Designing a minibinder against a Bacteroidota Smr/MutS family protein

The target was an Smr/MutS family protein from Bacteroidota, possibly a single domain of it. The site centred on its N-terminal helix, with nearby loops and strands alongside. All structures and binding effects here were computed rather than measured.

Target sequence: MNHFIHHLFMIMAKTNDTRIIDIHGLYADEAKEKLEKEIARAPTCIKIIRVIHGYNKGNILQETVRKRIRSKRIREISPSFSNEGETIIYLY

Starting binder, 88 residues: GPPGEPESTLLNAAPGETVRQVFDRKLNKVREATPDLVSMDVDPTVTKDTLTANVRLRNAKDNVYYFRIDLTREGDGYRLTLTELPPQ

Predicted starting complex, target first:
Amino acid sequence: MNHFIHHLFMIMAKTNDTRIIDIHGLYADEAKEKLEKEIARAPTCIKIIRVIHGYNKGNILQETVRKRIRSKRIREISPSFSNEGETIIYLY
Amino acid sequence: GPPGEPESTLLNAAPGETVRQVFDRKLNKVREATPDLVSMDVDPTVTKDTLTANVRLRNAKDNVYYFRIDLTREGDGYRLTLTELPPQ
């Protein structure tokens, strides 16, 4: 692979448009405040936030992420297709 | 490996984010990271959950690069494959 073309591959492979935020072990209100703060502070180049909240039935953290967080930057909140312990937040 | 060996990795995508949307934002990253870019000609073809695009990229030093981008649905995202092409 040409060195420049490999460099382009590395640029496209980077997840610098994505942040991962882990809220395991937080209280629901603490998680809400953390997420809203991180969303508001995210550089404009960040378009995707992957929230790790864990998997179990009746999970309060999952509901907090999907139903309670509020921010003008939120475009969409969706379940992860392949991981019930994650929620995906799309940002403007 | 020999010239033209593809490189591959898995990219994140949203549920409902199309293969074209993933392609567009990644190509925009290339433009942002290539300040000496003069031109980038792309010819994408979309078939269901796949996208193939031949790219010709020219920089300010008049270097020209030819490569193919392939995106194929894999789990929650798309597998990105980049293949160096001979000059067109």

At the start, the binder's helix and sheet lay against the target's F4, I5, L8, F9, I11 and M12, and a binder loop reached the target's S80 and F81. Mutations always refer to the binder, and each variant was built on the best design so far and compared with it.

The first variant, R25->A + K26->W, was predicted to reduce affinity. In the binder's helix, R25 had formed a salt bridge with the target's D17, while K26 had touched M12 and hydrogen-bonded to the backbone of M12 and K14. The variant gave no reliable pose, so lost polar contacts and the tryptophan's bulk were both possible causes.

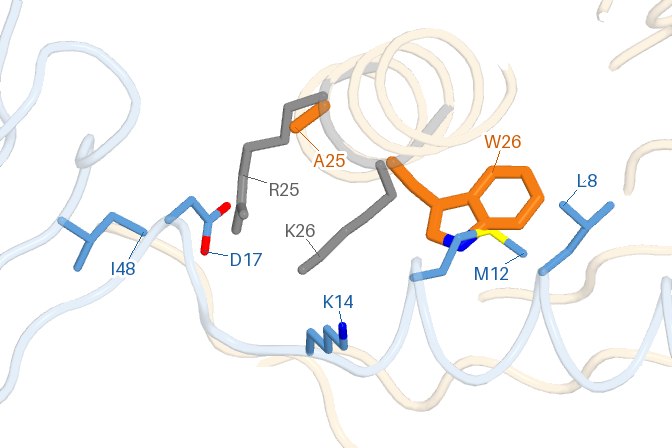
R25->A + K26->W laid onto the earlier pose near target M12, K14 and D17, with old side chains gray, new ones orange and target residues blue. Here and below, any dashes link polar atoms that lie close in one sampled model; the discussion ignores those that don't recur across predictions.

Carrying P3->G + K26->Q + D76->G + R79->L, the binder formed a much stronger predicted interaction. G3 gave up a marginal contact, and Q26 stayed against the target's M12 without lysine's hydrogen bonds. Loop residue 76 traded the target's S80 and F81 for backbone hydrogen bonds to R75 and E76, while L79, on a strand, covered F81 where arginine had made no lasting contact.

The pose shifted, bringing binder L10 against target I48 and I88, and binder N12 against K47, though P15 left Y90 and I69 loosened from M12. This new grip on the target's strands probably helped, but no single mutation could be credited. All four were kept.

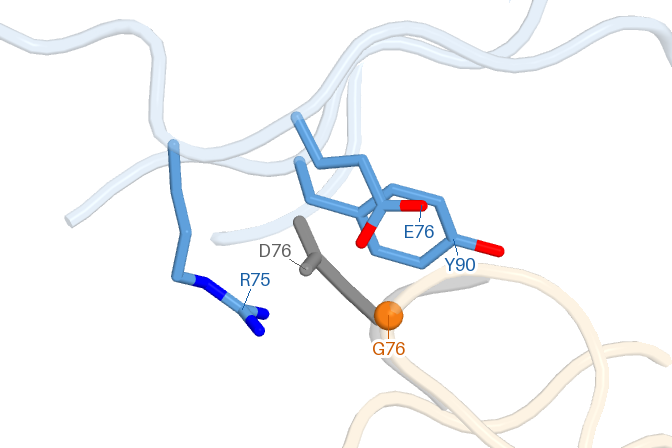
D76->G near target R75, E76 and Y90, with the old binder laid onto the new pose.

N12->H + F67->S + L79->W + L80->P was expected to bind less tightly. H12 still touched the target's K47 and I48 but lost the hydrogen bond to R75, and S67 hardly reached I5, where phenylalanine had covered I5 and L8. As the pose shifted, W79 moved from F81 to R50, and P80 from M12 to F9 and A13. Proline may also have distorted its strand.

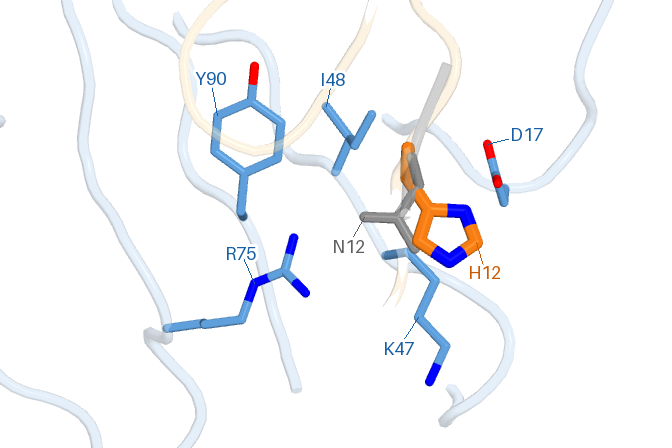
N12->H among target K47, I48 and R75.

For G4->L + E7->Y + Y65->T + G75->N, predicted affinity was far lower, and no dependable pose emerged. Binder Y65 had rested on the target's N2, F4 and I5, and E7 on M1, H6 and F9, while both glycines had only grazed the target. Shrinking Y65 or restricting flexible loops could have hurt.

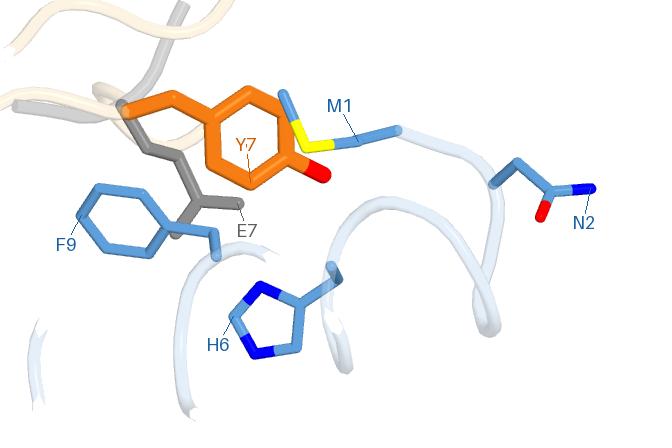
E7->Y laid onto the earlier pose near target M1, H6 and F9.

E7->P + I69->L enhanced affinity in the model. P7, in a loop, kept the target's M1 and F9 but gave up the hydrogen bond to H6. On a strand, L69 settled against M12, which isoleucine had only brushed, while binder L82 let go of it. Leucine branches farther from the backbone, which may have suited that gap. Both mutations were carried forward.

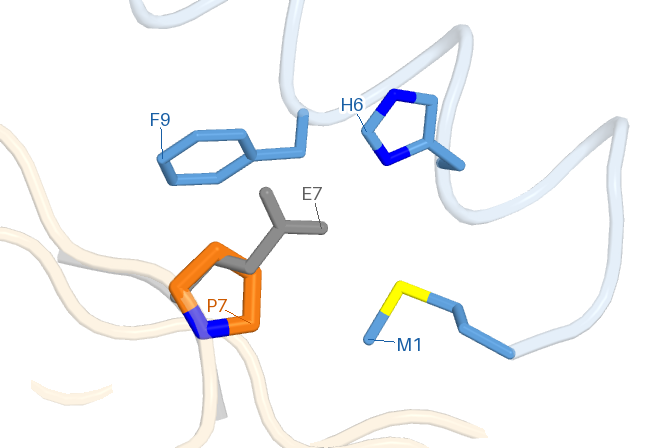
E7->P beside target M1, H6 and F9.

With A13->K, the predicted interaction was stronger. This loop position made the same backbone hydrogen bond to the target's R75 before and after, so the lysine's own contacts did not explain the gain. Elsewhere, binder R73 no longer sat close to target R75, perhaps easing repulsion between positive charges. K13 joined the best design so far.

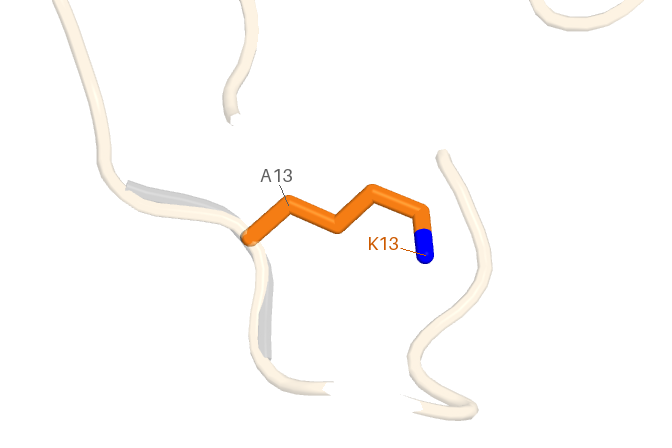
A13->K, with no target residue close enough to be drawn.

P6->Y + P7->E was expected to bind about as tightly as the best design so far. Y6 only skimmed the target's M1, where proline had made no regular contact, and E7 restored the hydrogen bond to H6. Neither seemed to add much, and the pair was not kept.

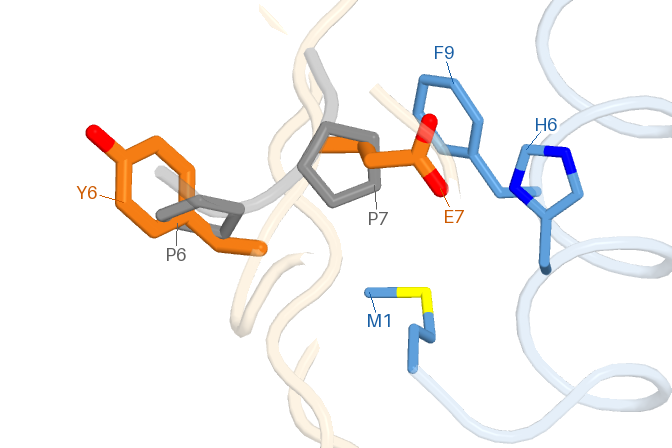
P6->Y + P7->E near target M1, H6 and F9.

For P7->E alone, computed affinity was similar. Glutamate touched the target's M1 and F9, as proline did, and added the H6 hydrogen bond, which may have been worth little in competition with water. P7 stayed, but the tie suggested that the earlier gain from E7->P + I69->L came mainly from the leucine.

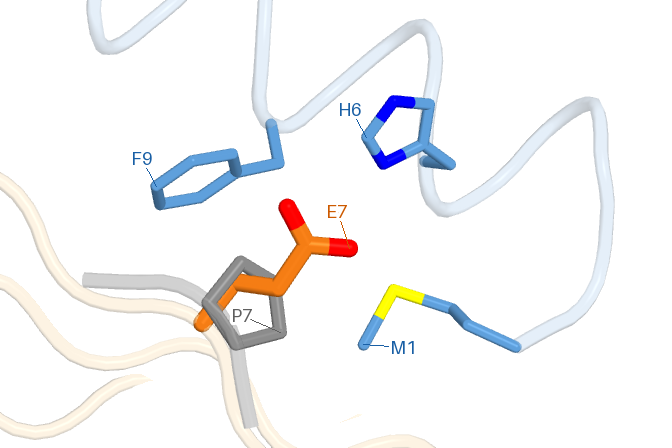
P7->E beside target M1, H6 and F9.

L79->P was predicted to reduce affinity. Proline still touched the target's F81, and binder S8 gained a contact there, so the contacts offered no clear explanation. Proline lacks a backbone NH and fits poorly in most strands, which may have weakened the sheet presenting this surface.

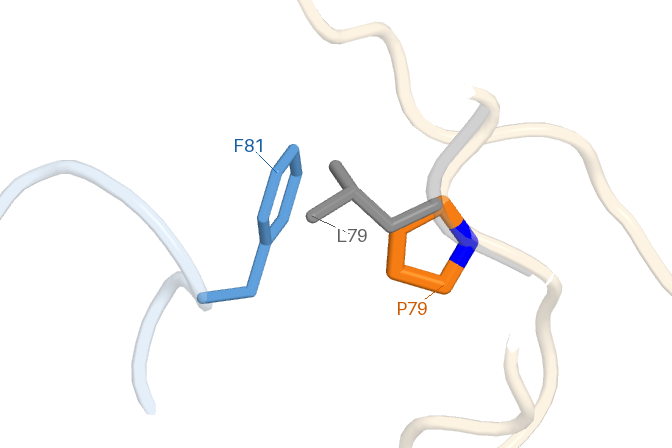
L79->P against target F81.

Carrying N12->A + F67->I + L80->A + L82->V, the binder formed a far weaker predicted interaction, with no trustworthy pose. Alanine could not repeat N12's hydrogen bond to the target's R75. The other mutations trimmed side chains that had covered M1, I5, L8, F9 and M12, plausibly leaving too little to enclose the target's helix.

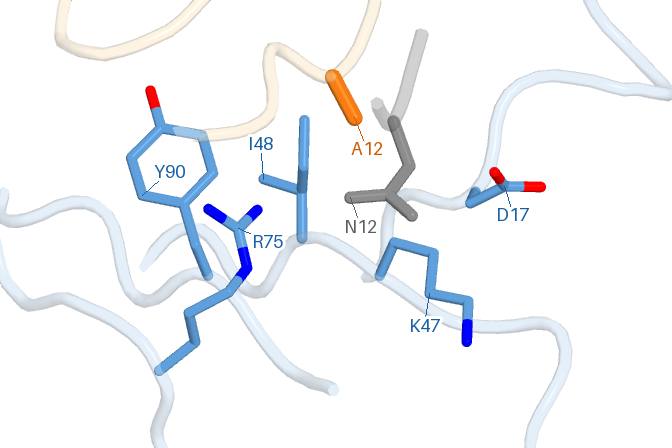
N12->A near target K47, I48 and R75.

S8->M + T9->F + A33->M + T34->V was expected to bind less tightly. M8 remained marginal, F9 added the target's M12 to threonine's contacts, M33 stayed on I11, and V34 reached F4. However, binder Q26 and L80 stopped packing against M12, and L82 left M1. The added bulk may have displaced existing packing.

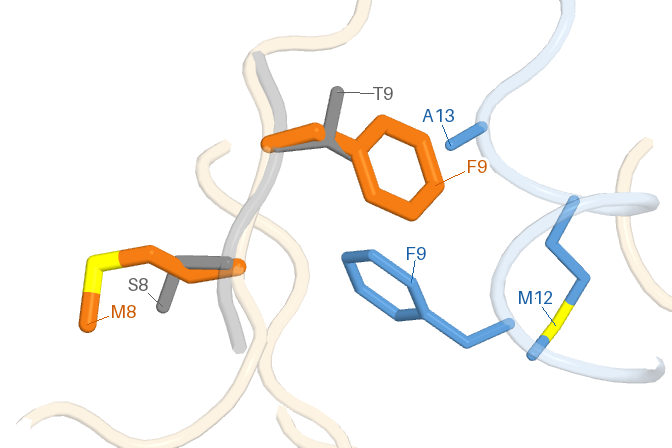
S8->M + T9->F near target F9, M12 and A13.

For A33->F + F67->A, modelled affinity was similar. F33, in the helix, touched the target's I11 as alanine had, while A67 lost L8 and nearly lost I5. Binder T34 and L57 picked up L8, and L37 reached F4, apparently compensating. So F67 was replaceable in this pairing, though the variant was not kept.

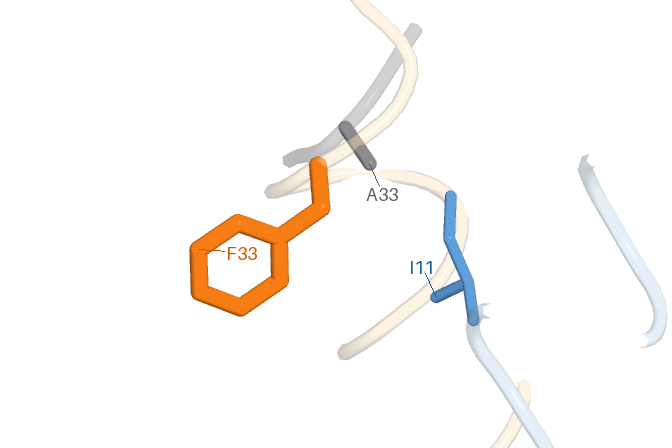
A33->F against target I11.

K29->L + L82->R sharply reduced predicted affinity. In the binder's helix, K29 had hydrogen-bonded to the backbone of the target's M12 and K14, which a leucine side chain cannot do. R82 still touched I5 and F9 but lost M1 and put a charge against a greasy surface. Either could have been costly, and binder T9 and L57 also lost their contacts with target F9 and F4, respectively.

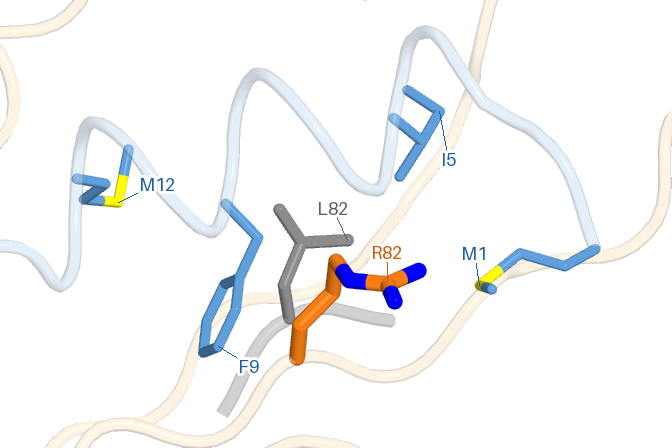
L82->R among target M1, I5, F9 and M12.

With L10->M + V30->A + E74->Q + E84->Y, the predicted interaction was much weaker, and the pose could not be placed reliably. L10 had nestled among the target's I48, F81, I88 and Y90, and V30 against L8 and M12. E74 had touched F81 and E84 the N-terminus, each also making a hydrogen bond. With so much disturbed, the cause stayed unresolved.

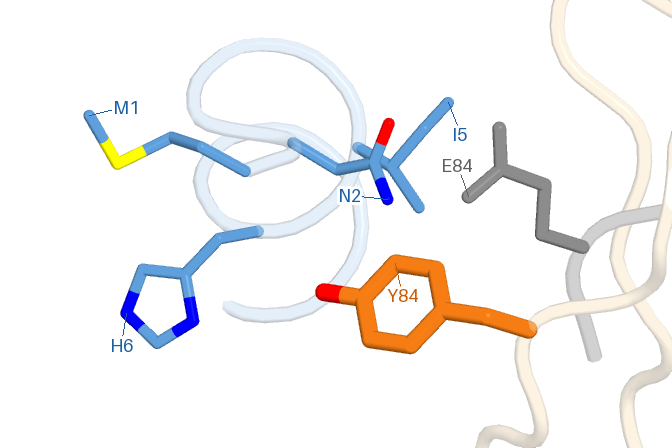
E84->Y near target M1, N2 and I5.

S8->I + L10->F + K13->E + L82->Y was expected to bind far less tightly and produced no convincing pose. S8 had been peripheral, but aromatic rings may have crowded the target's I48 and I88 at position 10, or I5 and F9 at position 82. E13 also reversed the charge of the previously favorable lysine.

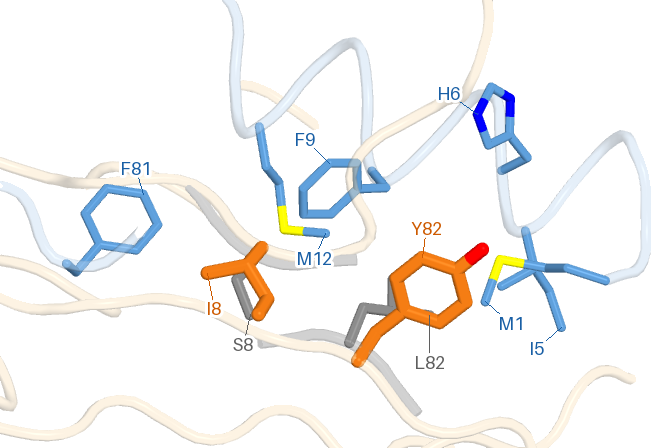
S8->I + L82->Y laid onto the earlier pose near target M1, I5, F9 and F81.

For N12->Q + Y65->F + E74->D + G76->M, computed affinity was far lower. F65 kept tyrosine's contacts with the target's N2, F4 and I5. But Q12, D74 and M76 all disengaged, losing hydrogen bonds to R75 and Y90, and in the shifted pose binder L10 left I48, I88 and Y90. Holding the target's helix apparently could not make up for releasing its strands.

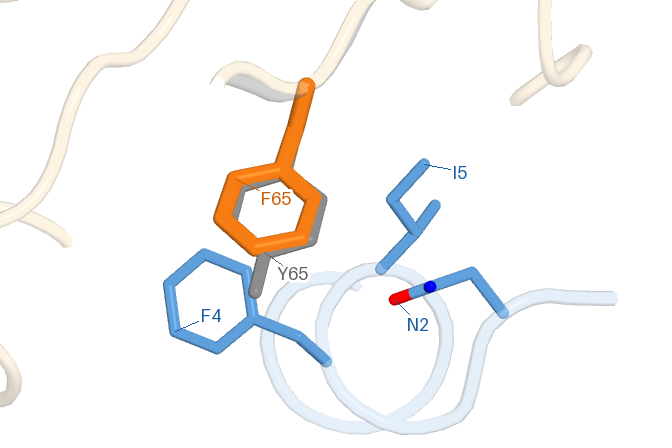
Y65->F beside target N2, F4 and I5, with the old binder laid onto the new pose.

N12->D + L79->I reduced affinity in the model. D12 turned the hydrogen bond with the target's R75 into a salt bridge, but also sat near the negatively charged D17. I79 still touched F81. Repulsion from D17 may have outweighed the salt bridge, although a poorer isoleucine fit could not be excluded.

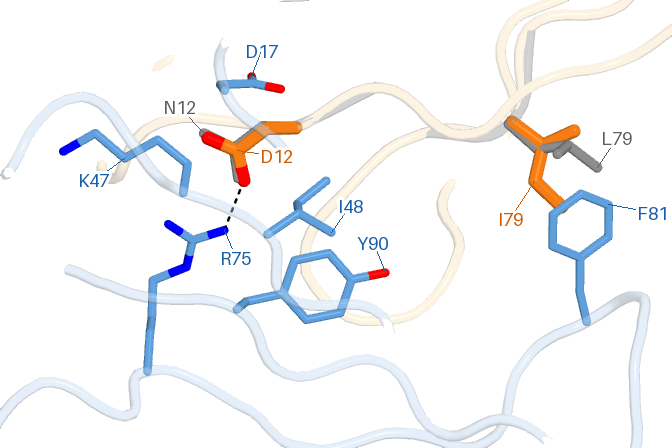
N12->D + L79->I near target D17, R75 and F81.

Carrying P7->D + S8->D + T34->D + E74->R, the binder formed a far weaker predicted interaction. All four positions kept their contacts, and only binder K13's backbone hydrogen bond to target R75 disappeared, which hardly explained so large a drop. Placing aspartates beside the target's hydrophobic F4, L8 and F9 may have cost them favorable contact with water.

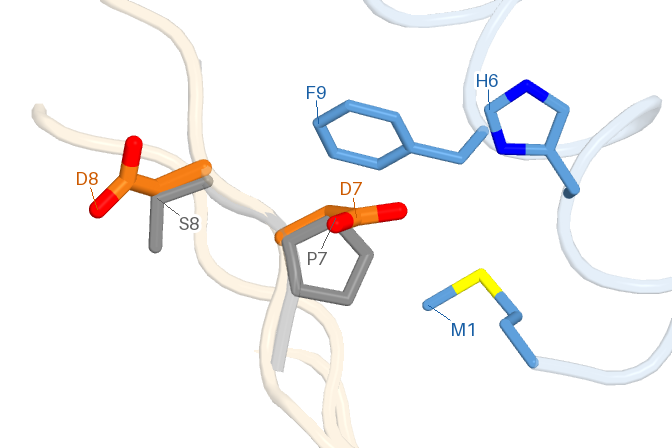
P7->D + S8->D near target M1, H6 and F9.

Taken alone, V30->Y was expected to bind less tightly. Tyrosine added the target's I11 to valine's contacts with L8 and M12. Yet binder Q26 and L80 stopped packing on M12, and K29 lost its hydrogen bond to that residue's backbone, though Q26 gained one. The ring was probably too large for this spot in the binder's helix.

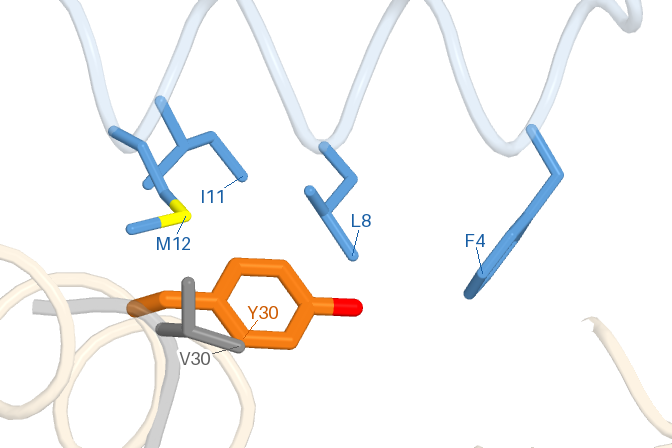
V30->Y among target L8, I11 and M12.

The best design overall carried P3->G + E7->P + A13->K + K26->Q + I69->L + D76->G + R79->L. It was predicted to bind far more tightly than the starting binder, with a confidently modelled interface.

Final binder: GPGGEPPSTLLNKAPGETVRQVFDRQLNKVREATPDLVSMDVDPTVTKDTLTANVRLRNAKDNVYYFRLDLTREGGGYLLTLTELPPQ

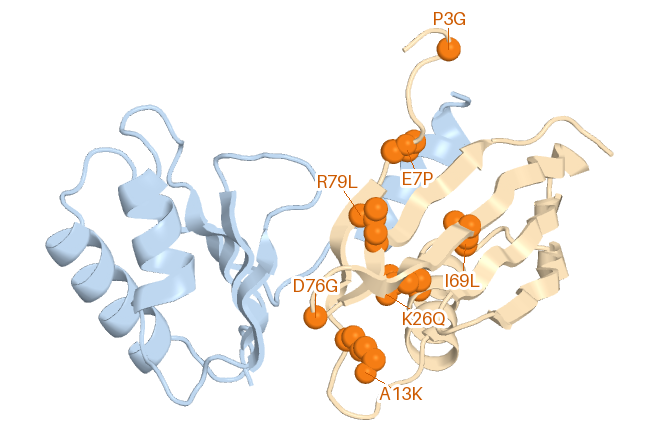
The final complex, with the target pale blue, the binder pale orange and side chains that differ from the start as orange spheres.

The predictions favored a binder that held two patches at once. Along the target's helix, they favored a fitted hydrophobic surface: binder V30, L69 and L80 around M12, L82 against I5 and F9, and L57, Y65 and F67 over F4, I5 and L8. Binder K29 and E84 added hydrogen bonds to the target's backbone at either end. Position 7 accepted proline or glutamate.

On the target's strands, they favored leucines at binder positions 10 and 79, covering I48, F81, I88 and Y90. Around the target's R75, they favored a neutral N12, with K13 and G76 supplying backbone hydrogen bonds and E74 bonding to Y90 nearby. Many of these preferences came from combined mutations, so they are tentative.

The clearest things to avoid were proline at strand position 79 and a large ring at position 30. Less directly, the predictions argued against charges on the hydrophobic patch, an acid near the target's D17, and shrinking several packing residues together. Extra contacts alone did not ensure tighter predicted binding, especially when they displaced the fit around the target's M12.